The target is a DUF3828 domain-containing protein from Paracoccus, and the sequence used may represent one domain of it. The binding site combines a largely hydrophobic surface of strands and helices with charged and polar residues at its margins.

Target sequence: MHHRPQTRYRSTLLALMLLPGAAFGQSPEDIARITELAGQFATVTENSDMAGSLEMLPPTLIDSISAQMNVTRDEYIGHMIQAASQNASLVSVRSVTLDTDAMTWHEVPDGSSYALIPTQSVVEISDTPGGPRSTVVQEVSQTLALKDRGEWHLVRLGSDQQQENIRMAFPALYDQDFPLPQIEEVTQ

The starting binder is a 122-residue nanobody (VHH): QVQLQESGGGSVQAGGSLTLSCAASGYTEDIVMMGWFRQAPGKENEGVAAISLLSGRTTYADSVKGRFTISRDNAKDTVYLRMNSLKPEDTAIYYCASVTRDSMFLGLWAYWGQGTQVTVSS

A model of the two together, with the target as the first chain:
């Protein structure tokens, strides 16, 4: 059945597709872009690439966090990169899997949309780089896909405090309930 | 945000015992692991013992196994390091540190105490 632009019929059954998802920005282009970003997100996270990870965050989120910390954006970025270099390889994300085929789309009151991407991560926590004393944690979570300044970005949904930082940066999300991660230690 | 405060350091003779404490405050529900690190003069920082707050599982450096015990008091958000049969090579500044559910994705033991000195005389 071919669908046309219309309000041609005050319709009932068949052509009742006119409103829903077509207006939400879940176009094939959006899905393709988010899927590309998911691959990049996994790569920078698995490689402990702090600079790459910060570049993937929404710039509005970084500005909001920097303002809360009473530092400039450049100072915040510099501090995070320095901390990562000083802590080299004690905590390693072994894998991050974003299931973009299972993502769900959500509309906020201002008419914009975001997606939630089911995410599974495996993290190794060690007190010695490459050493024998490690704990492995598995996390089941959601990754938030949202537009900031016209571009899609991905943000891992973490603790209550981390999610509050997201809502402070993006007030349109203030009434949105996000799932908390589920974490368990993996028996080795 | 998590804050850690160590106590219990001091001087003892070889063969003696000490117990270190680390009190955590702030968003302590976010902590997934706590541990003790030490730095001896002229040496790199090294992990000594760690405890998972998810399972209670503990790990130890080979040099302290059988002599040191890490434990947790859930009611007080406090971790202890009981050190028995102390040796001069155990002399170091001891640091408590933690990993949170957020900091583990930054690749960090993100929260550290100020350190407490342990000195073991022969």
């Amino acid at each position: 059945m071919h669908h046309r632009p219309q309000t041609r019929y005050r319709s009932t059954l068949l052509a009742l597709m006119l409103l829903p998802g077509a207006a939400f920005g879940q176009s094939p282009e959006d899905i393709a872009r988010i899927t590309e970003l998911a691959g990049q997100f996994a790569t920078v996270t698995e490689n402990s690439d702090m600079a790459g990870s910060l570049e993937m965050l929404p710039p509005t989120l970084i500005d909001s966090i920097s303002a809360q910390m009473n530092v400039t954006r450049d100072e915040y970025i510099g501090h995070m990169i320095q901390a990562a270099s000083q802590n080299a390889s004690l905590v390693s994300v072994r894998s991050v899997t974003l299931d973009t085929d299972a993502m769900t789309w959500h509309e906020v009151p201002d008419g914009s949309s975001y997606a939630l991407i089911p995410t599974q991560s495996v993290v190794e926590i060690s007190d010695t780089p490459g050493g024998p004393r490690s704990t492995v944690v598995q996390e089941v979570s959601q990754t938030l896909a949202l537009k900031d300044r016209g571009e899609w970005h991905l943000v891992r949904l973490g603790s209550d405090q981390q999610q509050e930082n997201i809502r402070m940066a993006f007030p349109a999300l203030y009434d949105q309930d996000f799932p908390l991660p589920q974490i368990e230690e993996v028996t080795q | 945000q998590v804050q850690l405060q160590e106590s219990g350091g001091g001087s003892v003779q070889a063969g003696g015992s000490l117990t270190l404490s680390c009190a955590a405050s702030g968003y302590t529900e976010d902590i997934v692991m706590m541990g003790w690190f030490r730095q001896a003069p002229g040496k790199e920082n090294e992990g000594v013992a760690a405890i998972s707050l998810l399972s209670g599982r503990t790990t130890y450096a080979d040099s302290v196994k059988g002599r040191f015990t890490i434990s947790r008091d859930n009611a007080k958000d406090t971790v202890y390091l009981r050190m028995n049969s102390l040796k001069p090579e155990d002399t170091a500044i001891y640091y408590c540190a933690s990993v949170t559910r957020d900091s583990m994705f930054l690749g960090l033991w993100a929260y550290w105490g100020q350190g407490t000195q342990v000195t073991v005389s022969s």

Residues are numbered sequentially along each chain, not by an antibody scheme. All structures, and all verdicts on whether a mutation helps, harms or leaves binding unchanged, come from computation rather than experiment. Mutations are always in the binder, and the starting design is the initial lead. Its CDR3 lies across the target's strands and adjoining helices, while CDR2 meets target Glu185.

D102T, in CDR3, is predicted to be strongly deleterious. Binder Asp102 forms a salt bridge with target Arg156, hydrogen bonds to the side chain and backbone of Ser159, and touches Gln162. Threonine lacks the charge for this network, which may explain why the mutant has no reliable docked model.

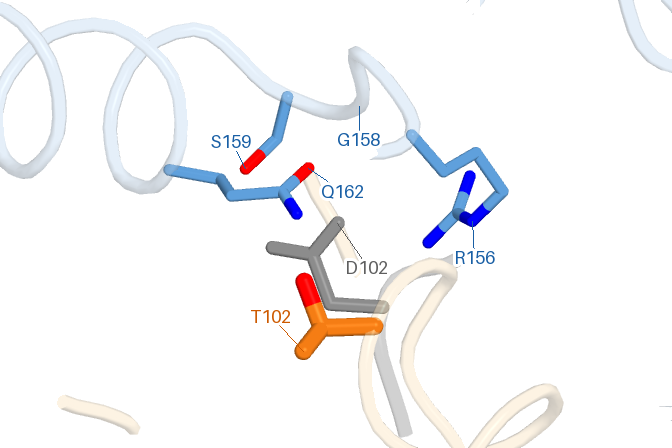
D102T beside target Arg156, Ser159 and Gln162, with the old side chain gray, the new one orange and target residues blue. Each close-up shows one of several predicted models, with close polar atoms joined by dashes; the text goes by what most predictions agree on, which may be fewer bonds.

The CDR3 mutant M104L/G107R/W109F scores far below the current lead. The binder shifts: position 104 leaves target Val123 and Val137 for Ile65 and Tyr76, and position 109 leaves Leu90 and the Ile125–Asp127 segment for Met50, Ala83 and Ala84. Where glycine only grazed the target, Arg107 hydrogen bonds to target Ser53. These new contacts apparently do not replace the old ones, though no single mutation can be blamed.

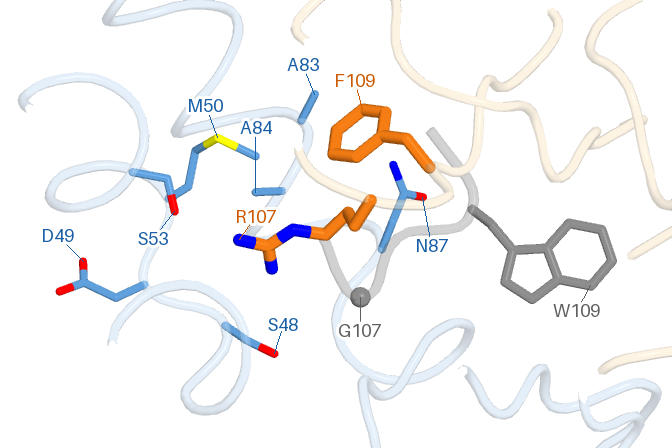
W109F and G107R near target Met50, Ser53 and Ala83, with the old binder superposed on the new pose.

For Y27W/S55A/D102E, predicted affinity decreases sharply, and the binder cannot be placed with confidence. The mutations enlarge the CDR1 ring resting on target Gln161, remove a CDR2 hydroxyl bonded to target Glu185, and lengthen the acid facing target Arg156. Keeping the charge at 102 does not preserve the pose in this combination.

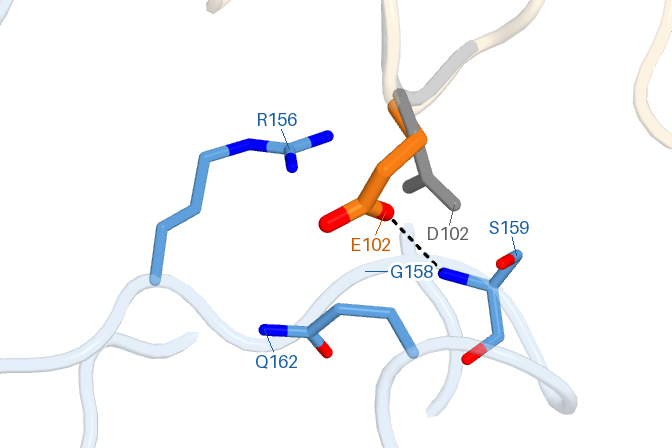
D102E with target Arg156, Ser159 and Gln162.

R101L is predicted to bind more weakly. This CDR3 position keeps its backbone hydrogen bond to target Arg156 and its packing on Ser159 and Ile183. Leucine rests against target Pro181 but cannot reproduce arginine's hydrogen bond to that residue's backbone, a plausible cost here.

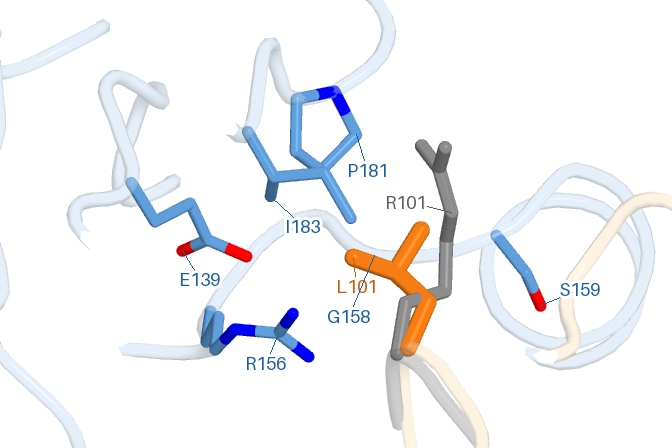
R101L among target Arg156, Ser159, Pro181 and Ile183.

Y27I/R57H/F105V scores far below the current lead, with no dependable pose. It removes the ring on target Gln161, the CDR2 arginine paired with target Glu185, and the phenyl group lodged among target Val93, Ser121, Val123, Glu139 and Arg156. Valine probably underfills that pocket, but the effects cannot be separated.

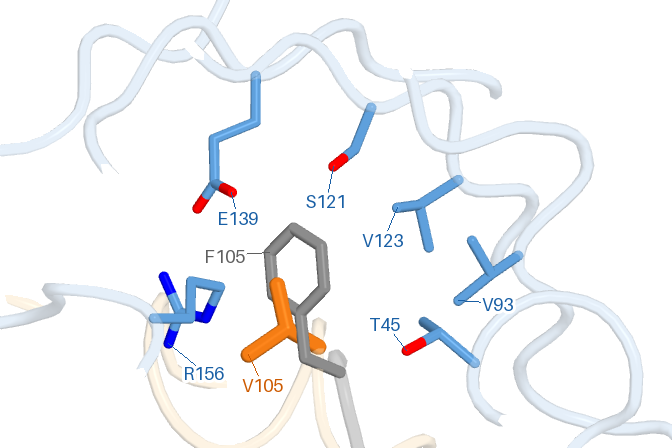
F105V among target Val93, Ser121, Val123 and Arg156.

With T59W, in CDR2, predicted affinity increases. Threonine touches only target Arg133, whereas tryptophan also spreads over Ser126, Asp127, Ser134 and Thr135 and hydrogen bonds to Asp127. A broad ring bearing a hydrogen-bond donor seems to suit this polar edge. The mutant becomes the current lead.

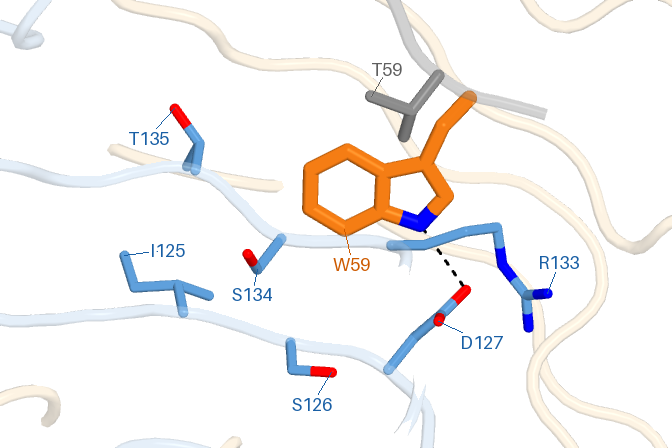
T59W against target Ser126, Asp127, Arg133 and Thr135.

W59T/R101L/L108Y is predicted to bind more tightly than that lead. Position 59 reverts to touching only target Arg133, and Leu101 again packs on target Pro181. In CDR3, Tyr108 lies against target Ala83, Ala84 and Asn87, which Leu108 only brushes in the preceding lead. Binder Gly107 gains a backbone hydrogen bond to target Leu90, and framework Gly47 gains one to target Arg133, while binder Leu106 loses its packing on target Met50.

This mutant differs from the weaker R101L single mutant only by L108Y, so the tyrosine is beneficial in the predictions when Leu101 is present. Its flat ring probably covers the small helical side chains better. The mutant becomes the current lead, carrying Leu101 and Tyr108 forward without Trp59.

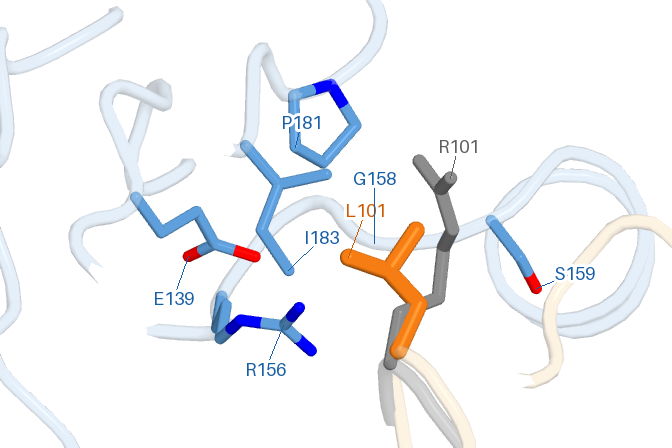
R101L beside target Arg156, Pro181 and Ile183.

V99I/M104E/W109F, all in CDR3, is predicted to be highly deleterious. The pose moves, and Ile99 adds target Leu90 and Val91 to its contact with Ile125. Glu104, however, leaves the patch around target Val123, Val137 and Ile183, and Phe109 moves to target Met50, Met80 and Ala83. A carboxylate is probably ill suited to methionine's place next to target Glu139, and phenylalanine lacks the indole NH available for bonding to the target Ser126 backbone. Either could contribute.

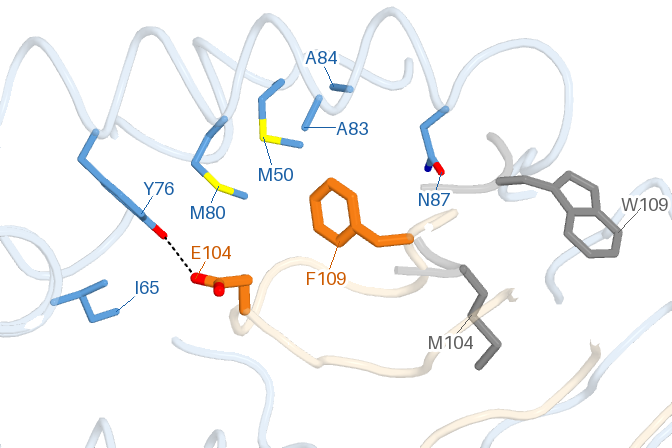
W109F and M104E near target Met50, Ile65, Tyr76 and Met80, with the old binder superposed on the new pose.

D102N scores far below the current lead and yields no trustworthy pose. Asparagine is close to aspartate in shape and can still hydrogen bond, so the result points to the charge pairing with target Arg156 as important.

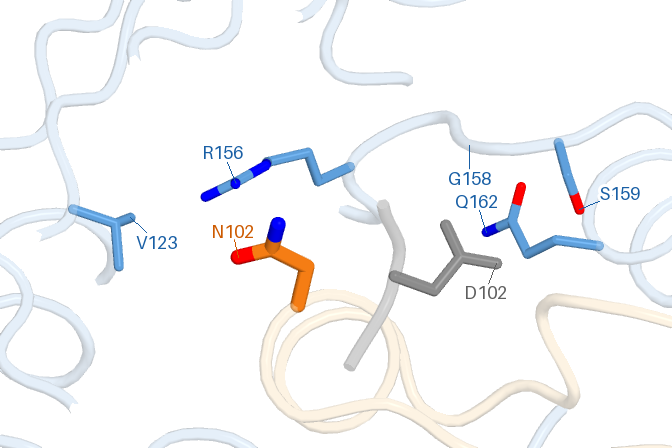
D102N with target Arg156, Ser159 and Gln162.

Predicted affinity decreases steeply for V32N/V99W/M104F, whose placement is uncertain. Val32 in CDR1 packs on target Ile183, Val99 on target Ile125, and Met104 on the neighboring strand surface. Making the first polar and the others bulky may spoil a close hydrophobic fit.

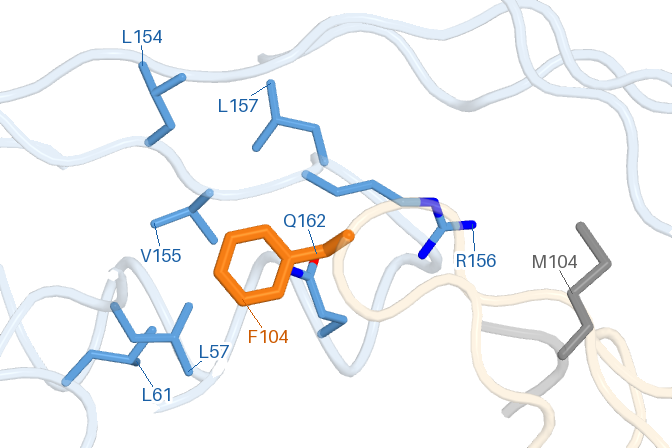
M104F near target Leu154, Val155 and Arg156, with the mutant superposed on the earlier design's pose.

F105W is predicted to bind more weakly. The larger ring retains target Val93, Ser121 and Arg156 and reaches Phe41, Thr45 and Val96, but gives up Val123 and Glu139. Binder Met104 also loses target Glu139. The pocket appears to fit phenylalanine better, despite tryptophan's longer reach.

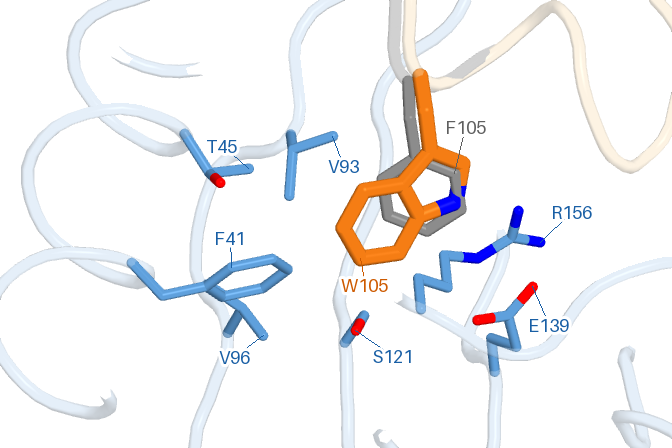
F105W among target Phe41, Thr45, Val93, Val96 and Arg156.

Y27F/S52R/R57L is predicted to be severely deleterious, and no pose is well supported. Phe27 lacks the hydroxyl available to bond with target Gln161, while the CDR2 mutations replace both a serine hydrogen bonded to target Glu185 and the arginine paired with it. Moving the positive charge to position 52 does not appear to compensate.

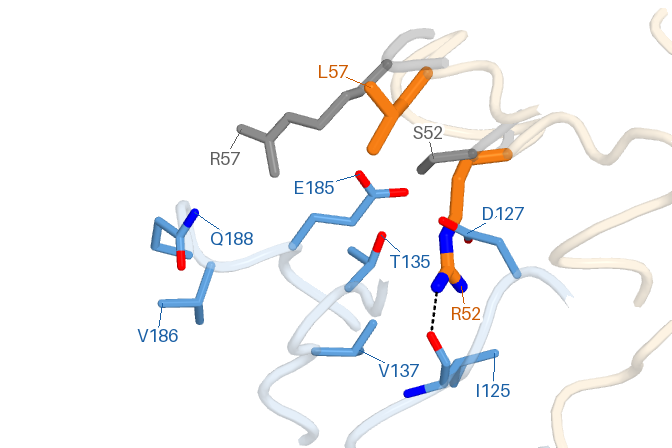
S52R and R57L near target Thr135, Val137 and Glu185.

D30S/F105W/L106E scores far below the current lead, again without a reliable pose. Asp30 in CDR1 only skims target Ser159, and Leu106 in CDR3 lightly touches target Met50 and Met80. F105W is already unfavorable alone, and a charge beside those methionines may add to the penalty.

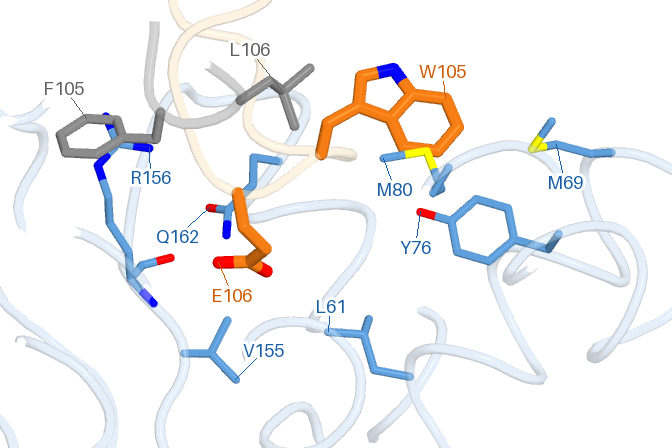
F105W and L106E near target Tyr76, Met80 and Arg156, with the mutant superposed on the earlier design's pose.

L101Y is predicted to bind much more weakly. Tyrosine hydrogen bonds to target Glu139 and still packs on Pro181 and Ile183, but the backbone bond to Arg156 disappears. So do the binder's Asp102 salt bridge, its Gly107 bond to target Leu90 and its Phe37 packing there, although Leu106 regains target Met50. The rigid ring seems to gain its own bond at the expense of the surrounding loop.

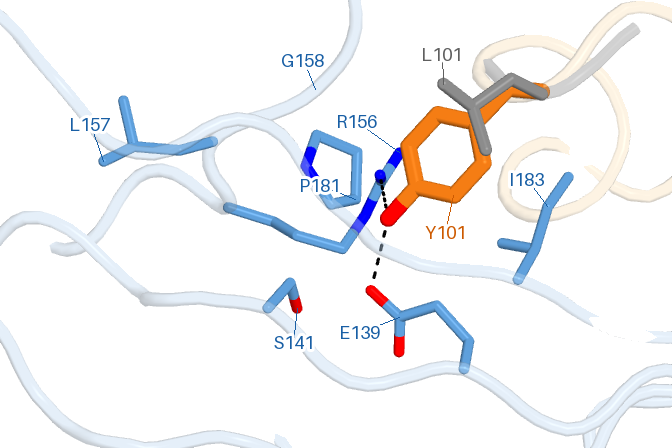
L101Y among target Glu139, Arg156, Pro181 and Ile183.

With D30N/M104L/Y108V, predicted affinity decreases greatly and the docking is unresolved. Besides neutralizing the peripheral Asp30, the mutant puts a branched side chain on the target Val123/Val137 patch and removes the ring covering target Ala83, Ala84 and Asn87. Poorer packing at either site is plausible.

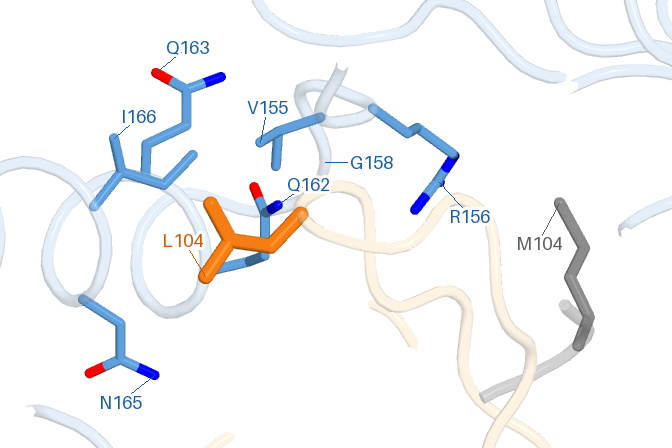
M104L near target Val155, Arg156 and Gln162, with the mutant superposed on the earlier design's pose.

D102G is predicted to be strongly deleterious, leaving no credible pose. Glycine offers no side chain to target Arg156 or Ser159 and may also loosen CDR3.

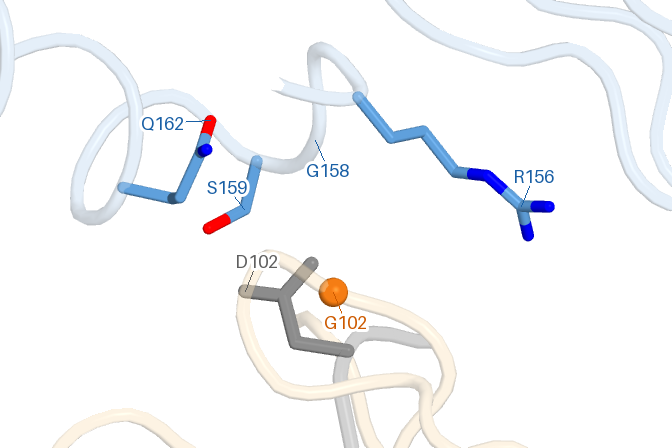
D102G with target Arg156, Ser159 and Gln162.

M33N/L54Q/D102W scores far below the current lead and cannot be docked with confidence. Polar amides replace CDR1 Met33, which packs on target Ile125 and Thr135, and CDR2 Leu54, which packs on target Val137 and Ile183–Glu185. The mutant also loses the acid at 102, a loss that is costly in every single mutant tested there.

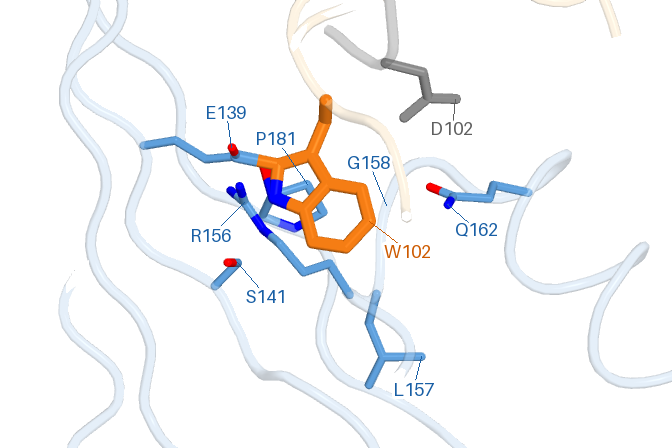
D102W near target Glu139, Arg156 and Gln162.

The best design overall is the starting nanobody with R101L and L108Y. It scores far above the start, and its interface is modelled with confidence.

Final sequence: QVQLQESGGGSVQAGGSLTLSCAASGYTEDIVMMGWFRQAPGKENEGVAAISLLSGRTTYADSVKGRFTISRDNAKDTVYLRMNSLKPEDTAIYYCASVTLDSMFLGYWAYWGQGTQVTVSS

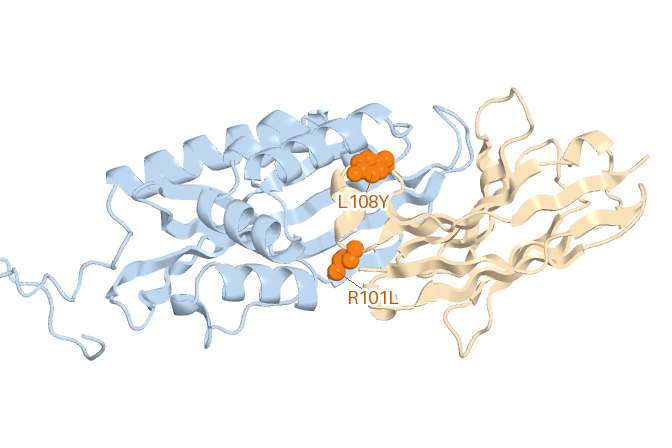
The final complex, with the target pale blue, the binder pale orange and side chains that differ from the start as orange spheres.

The predictions favor a binder that anchors CDR3 with Asp102 against target Arg156 and Ser159, fills the target Val93/Val123 pocket with Phe105, and covers the target Ala83/Ala84 helix with Tyr108. Leucine at 101 works alongside Tyr108, although it is unfavorable alone. Trp59 helps the starting design but is untested with that pair.

Other preferences rest only on combined mutations and are less certain. They include Met104 and Trp109 on the target's strands, hydrophobic residues at binder positions 32, 33, 54 and 99, Tyr27 against target Gln161, and Ser52, Ser55 and Arg57 around target Glu185. The predictions argue against replacing Asp102, putting tyrosine at 101 or tryptophan at 105, and, more tentatively, placing charged or polar groups on the hydrophobic patches. New contacts appear to be of little value when they displace the CDR3 anchors.